The binder covered a mostly helical face of its target, the SAV-6107-like HEPN domain-containing protein from Corynebacterium. On this surface, leucine, phenylalanine and alanine side chains lay among positively charged lysines and arginines.

Target sequence: MHTNTSVVSATVSRASSAEGKRDRFLAAADGFLAQAHEELEAGREDVALEQAYLAALRIAGAVCATSPTIRKRKRLPTSAWDKLAITGADGKRWAGTFRQYSALRGRVVSGIQREVPAARVAELLGETERFYEFARPDFGTGAPLVA

Starting minibinder, 73 residues long: SEEVEDALEEIEELAESDPDEVPNAIEDFLDEYPDASEESLKTLKRILKRAGVTDARELLERIEELIEEHDDQ

The predicted pose of the binder on its target:
């Protein structure tokens, strides 16, 4: 039933905008993740840490872009992790995970901590890849039919 | 308007304190102010360039397209 064009257009336009925003954030995150893996293999752990953290920030943006809770808010926190935390229980859990890496990044950038263990970067990359999969659209309902 | 100017100032301050968050904030701005003036869009472009983030290219191109839409009117 498509006789009410104005209502359908507005709904589709708004959803399309949010999905476009999500997709742009996820594309950026994918690029940062690829770079982080390369830098870690090259032994540049501080660069890998930065790239992985940037990926996590963009994934948070993607989750927020399609969150009804964010859209209902009159005022939003400025921090990406605080915004993510109000999207729901899963968002709160992810925000808690990545706040610890925000602290690590701050110590590394300021020079207080000079060593960045490769194992810590690998942990962050693993968490960020799981977060990426959480943030992806639910593609499994139709995608496998493509041959 | 004063609300738009205040929002731009917040993004400018964010570019100094937390530049990595600037792309997220600009996307939020464009969502909230779809009728942003050409001057506001040019300000966003300057802020994004100054922030120096590595994923700015697609967002810069979107801002440029919006600026061109104003020029075509």
């Amino acid at each position: 039933m498509h006789t009410n064009t104005s209502v359908v257009s507005a709904t589709v336009s708004r959803a399309s905008s949010a999905e476009g925003k999500r997709d742009r954030f996820l594309a950026a995150a994918d690029g940062f993740l690829a770079q982080a893996h390369e830098e870690l293999e090259a032994g540049r752990e501080d660069v890998a840490l930065e790239q992985a953290y940037l990926a996590a920030l963009r994934i948070a943006g993607a989750v927020c872009a399609t969150s009804p809770t964010i859209r209902k808010r009159k005022r939003l926190p400025t921090s990406a992790w605080d915004k993510l935390a109000i999207t729901g229980a899963d968002g709160k859990r992810w925000a808690g995970t990545f706040r610890q890496y925000s602290a690590l990044r701050g110590r590394v950038v300021s020079g207080i901590q000079r060593e960045v263990p490769a194992a810590r970067v690998a942990e962050l990359l693993g968490e960020t890849e799981r977060f990426y999969e959480f943030a992806r659209p639910d593609f499994g309902t139709g995608a496998p039919l493509v041959a | 308007s004063e609300e738009v100017e205040d929002a731009l100032e917040e993004i400018e301050e964010l570019a100094e304190s937390d530049p990595d968050e600037v792309p997220n904030a600009i996307e939020d701005f464009l969502d909230e102010y779809p009728d942003a003036s050409e001057e506001s869009l040019k300000t966003l472009k300057r802020i994004l360039k100054r922030a120096g983030v590595t994923d700015a290219r697609e967002l810069l191109e979107r801002i440029e397209e919006l600026i061109e839409e104003h020029d075509d009117q």

All structures and effects on binding described here were computed predictions, and none was measured.

The binder made most of its contacts through helix 2, between Asp20 and Asp31, with others from Asp55 in a loop and Arg62 in helix 4. Each mutant was built on, and compared with, the best design so far, called the baseline. Residues belong to the binder unless identified as the target's.

## Mutant 1

Asp20→Ser + Glu27→Tyr underperformed the starting design in silico. These helix 2 acids had formed salt bridges with target Arg105 and Arg24, respectively, and the mutant could not be placed reliably on the target. Losing two charge pairs was a plausible cause, though their separate costs were unknown.

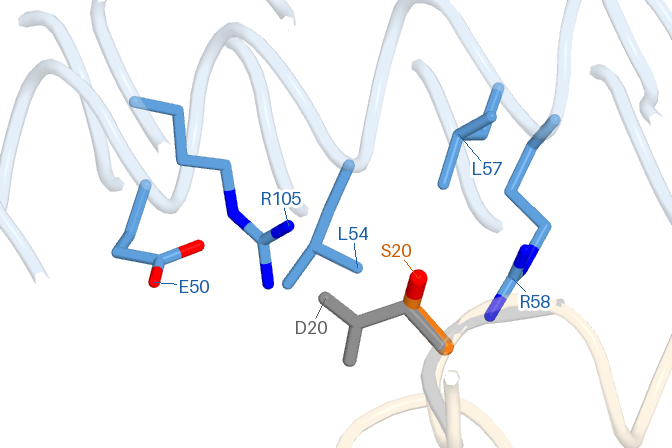
Asp20→Ser laid onto the baseline pose, with the old side chain gray, the new one orange, and target Glu50, Leu54, Leu57, Arg58 and Arg105 blue. Here and below, any dashes link polar atoms that lie close in one sampled model; the text counts only contacts that most of the models share.

## Mutant 2

With Glu32→Gln + Val53→Gln, predicted affinity increased. Neither original residue had held a steady contact. Gln32, in helix 2, now hydrogen-bonded to the backbone of target Lys74, while Gln53, in the loop, only grazed target Leu54 and Arg58. Elsewhere, Glu21 gained packing against target Ser79, and Asp28 against target Leu76. Either replacement could have been responsible, and both entered the baseline.

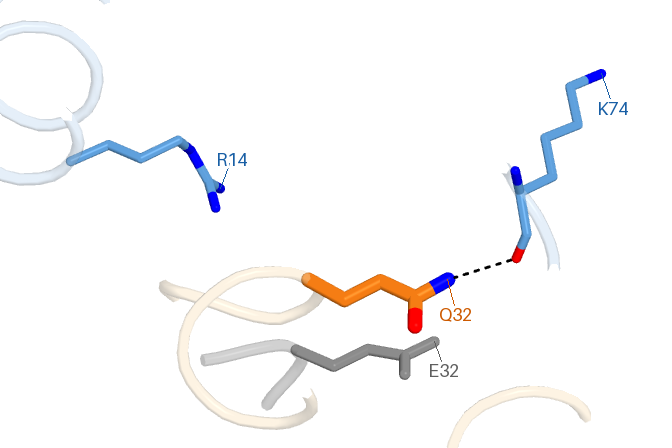
Glu32→Gln, shown with target Arg14 and Lys74.

## Mutant 3

Val4→Ala + Glu21→Leu made the modelled interaction much stronger. Position 4, in helix 1, had no lasting contact before or after. In helix 2, Glu21 had rested against target Ser79 and hydrogen-bonded to the backbone of target Ala80, whereas Leu21 packed against target Leu57 and Ala80.

Leucine can cover such a nonpolar patch without the cost of stripping water from a charge, which made it the likelier contributor, although it was not introduced alone. Both replacements were kept, even though Asp28 left target Leu76 and Gln32 lost its new hydrogen bond.

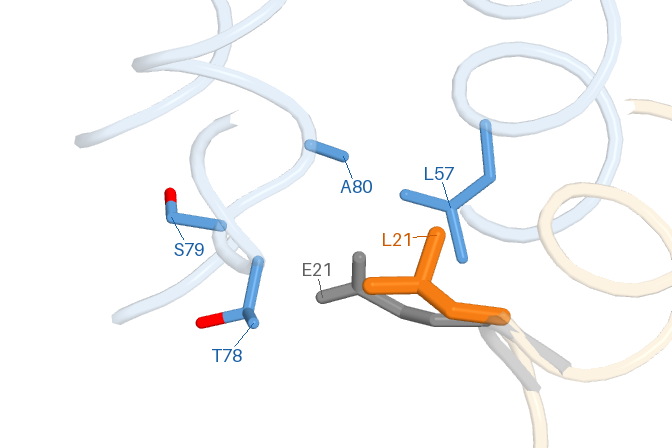
Glu21→Leu beside target Leu57, Thr78, Ser79 and Ala80.

## Mutant 4

Glu16→Lys + Thr54→Pro was predicted to be helpful. Neither residue at position 16, in helix 1, engaged the target steadily. In the loop, Thr54 had only brushed target Phe32, while Pro54 settled against it. Proline's ring suits an aromatic face and can also stiffen a loop, but a contribution from Lys16 could not be excluded. The pair was carried forward.

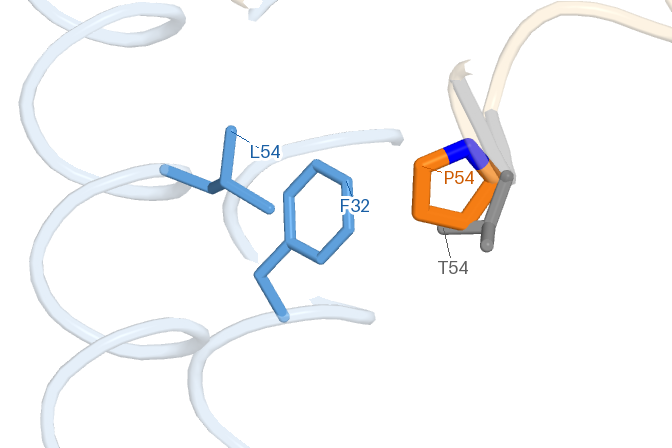
Thr54→Pro with target Phe32 and Leu54.

## Mutant 5

Ile26→Val outperformed the baseline in silico and was adopted. The replacement trimmed one carbon from a helix 2 side chain that had no stable contact with the target in either form, so the contacts did not explain the gain.

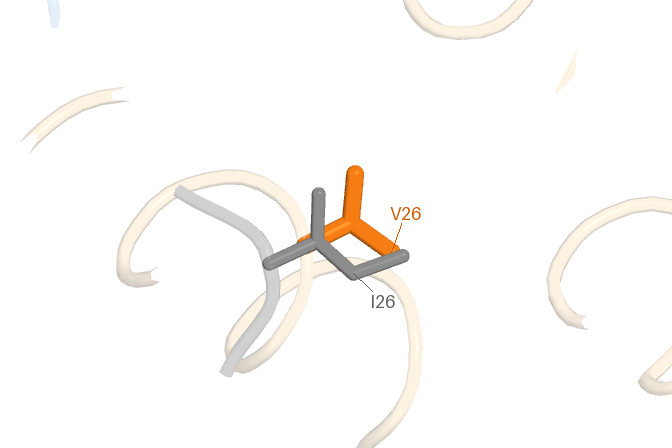
Ile26→Val, with no target residue near enough to be drawn.

## Mutant 6

Predicted affinity decreased with Leu21→Ala. Alanine still touched target Leu57 but no longer reached target Ala80, and a salt bridge that Asp31 made with target Arg71 in the baseline also disappeared. A lone methyl group probably covered too little of the nonpolar patch, and leucine stayed.

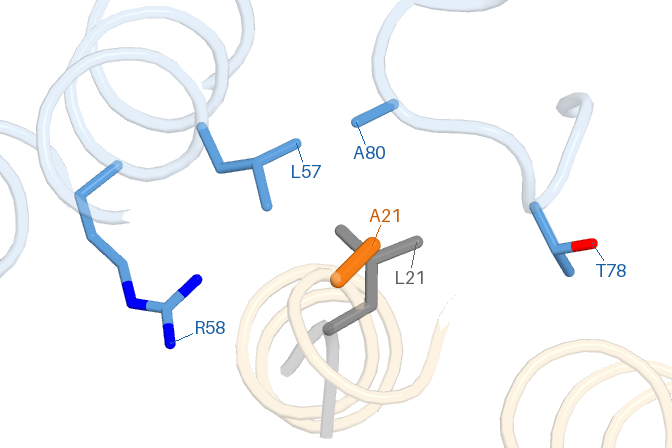
Leu21→Ala among target Leu57, Arg58, Thr78 and Ala80.

## Mutant 7

Leu21→Phe + Asp28→Glu weakened the modelled interaction. Phe21 met target Ala80 but lost target Leu57. Asp28, further along helix 2, had paired with both target Lys21 and Lys83, and the longer glutamate engaged only the first. The bridge from Asp31 to target Arg71 was lost too. Both replacements preserved general chemical character, which suggested that shape or reach mattered at one or both sites. Neither was kept.

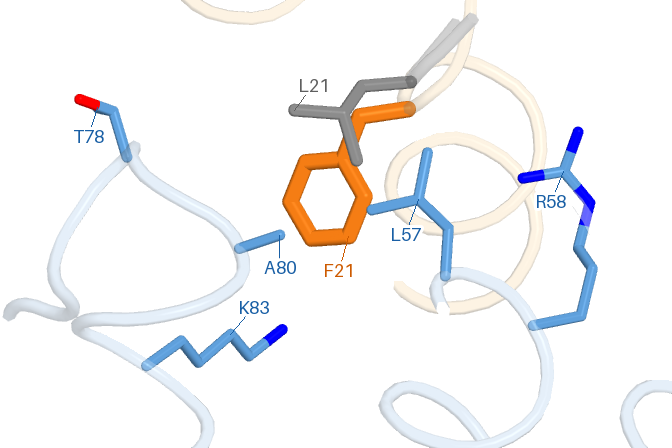
Leu21→Phe with target Leu57, Arg58, Thr78, Ala80 and Lys83.

## Mutant 8

Asp28→Asn + Asp55→Asn was predicted to be very harmful. Asp28 had bridged its two target lysines, while Asp55, in the loop, had paired with target Arg58 and lain against target Ala28 and Phe32. The mutant yielded no dependable bound structure and was discarded. Because asparagine is close to aspartate in size but neutral, the result pointed to a need for negative charge at one position or both.

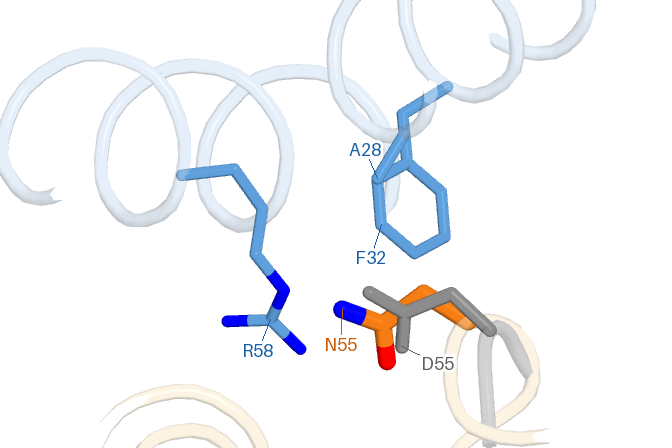
Asp55→Asn superimposed on the baseline pose, with target Ala28, Phe32 and Arg58.

## Mutant 9

Pro23→Ser + Asn24→Glu underperformed by a wide margin in silico. In the baseline's helix 2, Pro23 leaned on target Arg58, and Asn24 packed against target Phe25 while hydrogen-bonding to target Arg58 and the backbone of target Leu57. The mutant's placement was too uncertain to assign contacts. Glutamate's side chain cannot donate hydrogen bonds as asparagine's does, and serine offers less packing surface than proline, so either change might have disrupted this cluster.

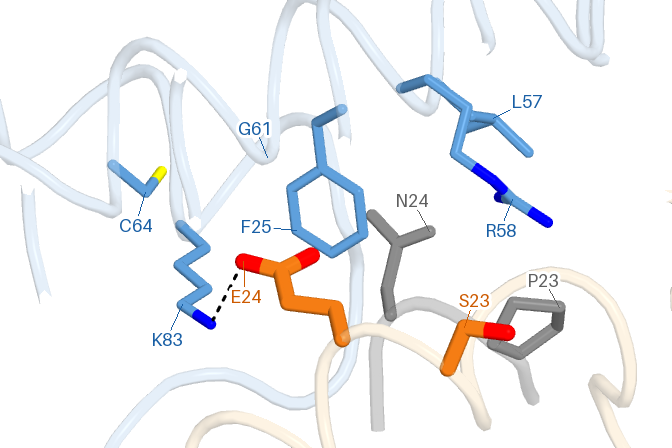
Pro23→Ser + Asn24→Glu, with target residues including Phe25, Leu57, Arg58 and Gly61.

## Mutant 10

Glu27→Arg sharply decreased predicted affinity. Glu27 had lain against target Lys21 and Phe25, with its carboxylate paired to target Arg24. With arginine there, no convincing binding arrangement emerged. The reversal presumably exchanged an attraction for repulsion from two positive target side chains.

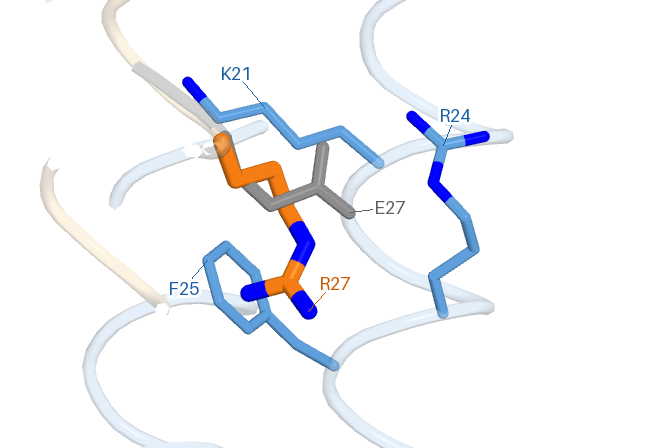
Glu27→Arg laid onto the baseline pose, near target Lys21, Arg24 and Phe25.

## Mutant 11

After Asp20→Trp, the modelled interaction became much weaker. Asp20 had packed against target Leu54 and Leu57 and formed a salt bridge with target Arg105. Tryptophan retained the contact with target Leu57 and a backbone hydrogen bond to target Arg58, but it lost target Leu54 and merely rested against target Arg105. A large aromatic surface appeared to be a poor substitute for the small acid and its charge pair.

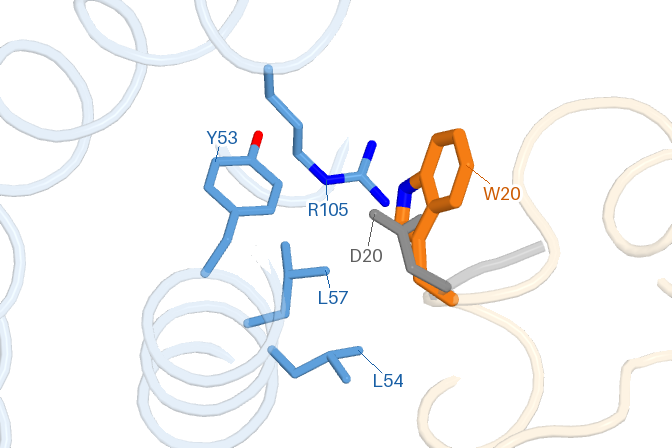
Asp20→Trp beside target Tyr53, Leu54, Leu57 and Arg105.

## Mutant 12

Leu21→Gly + Pro54→Val fell far short of the baseline in silico. Gly21 only skimmed target Leu57 and Arg58, and Asp31 lost its bridge to target Arg71, while Val54 preserved the contact with target Phe32. New contacts did not compensate: Glu10 and Leu14 reached target Thr78, and Asp18 hydrogen-bonded to target Tyr53. Removal of the leucine was the likelier cause, in line with the alanine mutant, although the loop may also have missed its proline.

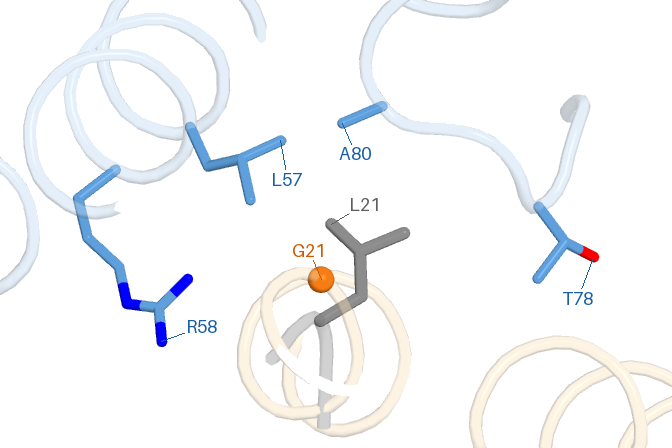
Leu21→Gly with target Leu57, Arg58, Thr78 and Ala80.

## Mutant 13

Pro23→Gln + Asn24→Phe brought a large decrease in predicted affinity. The original pair had fitted against target Phe25, Leu57 and Arg58, whereas the mutant could not be positioned with confidence. Phenylalanine is bulky and has no side-chain groups to replace asparagine's hydrogen bonds. As in mutant 9, however, both positions changed together, so neither could be singled out.

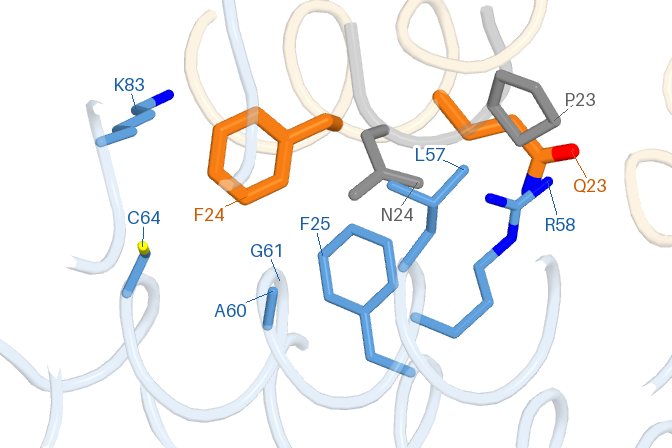
Pro23→Gln + Asn24→Phe, with target residues including Phe25, Leu57, Arg58 and Ala60.

## Mutant 14

Glu27→Ser was predicted to be highly harmful. It left no trustworthy model of the complex. Serine is neutral and short, so it could not reproduce the salt bridge to target Arg24 and would offer little surface to target Lys21 and Phe25. This suggested that repulsion was not the whole explanation for the arginine mutant, since removing glutamate was costly even without adding a positive charge.

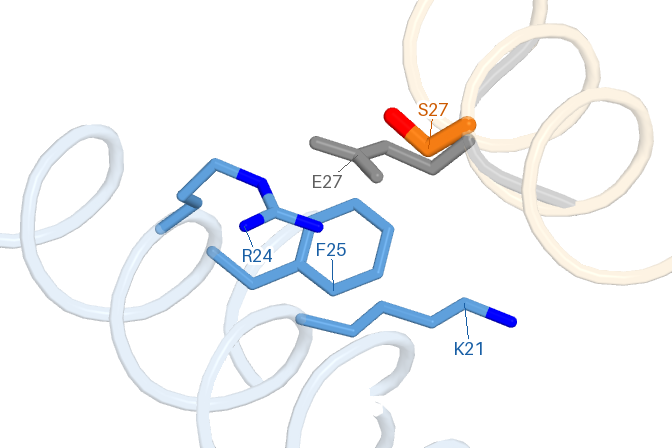
Glu27→Ser overlaid on the baseline pose, with target Lys21, Arg24 and Phe25.

## Mutant 15

With Glu27→Gln + Asp31→Gln, the modelled interaction weakened greatly. In the baseline, Glu27 paired with target Arg24, and Asp31, one helical turn away, with target Lys21 and Arg71. How the mutant would sit was unresolved. Glutamine preserves glutamate's length, so lost charge was a reasonable explanation, though the cost could not be divided between the sites.

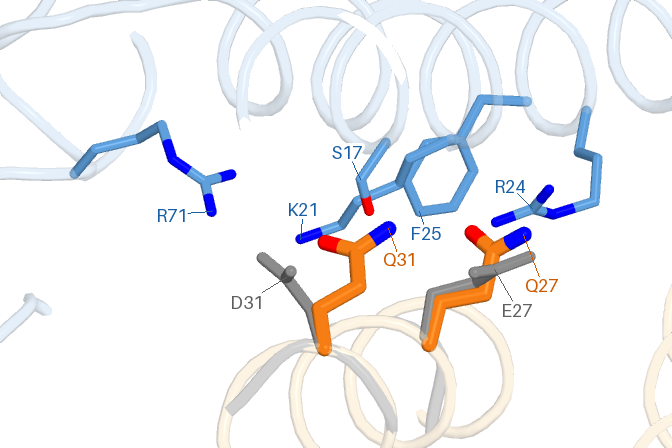
Glu27→Gln + Asp31→Gln laid onto the baseline pose, with target Ser17, Lys21, Arg24, Phe25 and Arg71.

## Mutant 16

Asn24→Ser + Asp31→Leu badly underperformed in silico. Its orientation on the target was uncertain. Serine may have been too short to make asparagine's hydrogen bonds to target Leu57 and Arg58, and leucine offered no charge to target Lys21 and Arg71. Either loss could have accounted for the result.

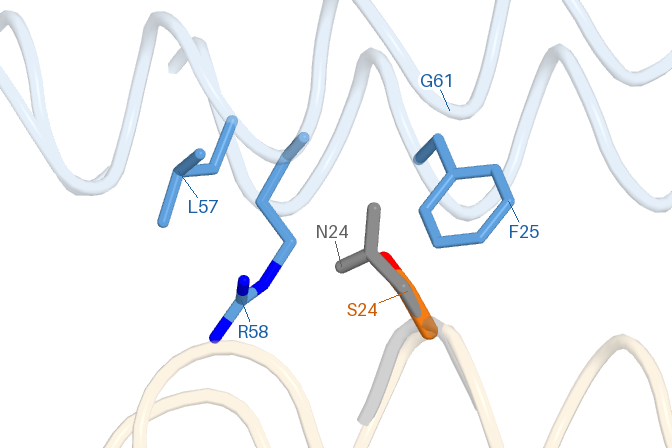
Asn24→Ser superimposed on the baseline pose, with target Phe25, Leu57, Arg58 and Gly61.

## Mutant 17

Predicted affinity dropped steeply with Glu27→Tyr + Arg62→Gly. The binder shifted on the target, and Tyr27 packed against target Lys21, Arg24 and Phe25 without the former salt bridge. In helix 4, Arg62 had touched target Arg24 despite their like charges, while glycine made no steady contact. Any relief of that repulsion was apparently outweighed. The result agreed with the other losses of Glu27, though glycine might also have destabilized its helix.

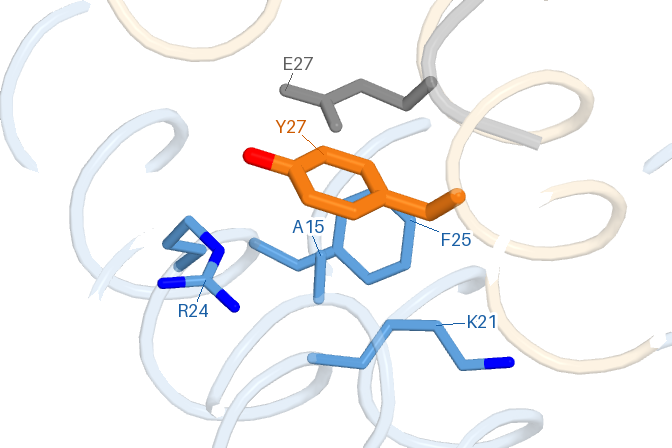
Glu27→Tyr with target Ala15, Lys21, Arg24 and Phe25.

## The resulting design

The best design was mutant 5, which far outperformed the start in silico and had a confidently predicted interface. It carried Val4→Ala + Glu16→Lys + Glu21→Leu + Ile26→Val + Glu32→Gln + Val53→Gln + Thr54→Pro.

Final sequence: SEEAEDALEEIEELAKSDPDLVPNAVEDFLDQYPDASEESLKTLKRILKRAGQPDARELLERIEELIEEHDDQ

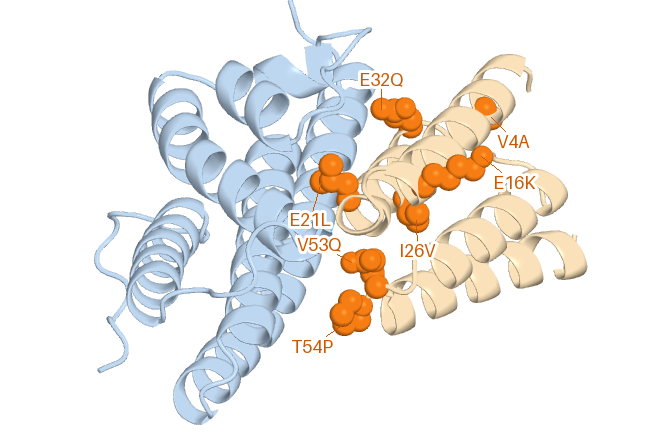
The whole final complex, with the target pale blue, the binder pale orange and the side chains that differ from the start as orange spheres.

For this target, the predictions favored an acidic face on helix 2: Asp20 for target Arg105, Glu27 for target Arg24, Asp28 for target Lys21 and Lys83, and Asp31 for target Lys21 and Arg71. From the loop, Asp55 added a bridge to target Arg58. The evidence was clearest for Asp20 and Glu27, the acids that had been replaced singly.

Among these charges, the predictions favored closely fitting neutral residues: a medium-sized aliphatic Leu21 against target Leu57 and Ala80, Pro23 with a hydrogen-bonding Asn24 beside target Phe25, Leu57 and Arg58, and probably Pro54 against target Phe32. They argued against neutralizing or reversing the salt-bridging acids, trading them for aromatic packing, shrinking Leu21, or replacing the Pro23 and Asn24 pair.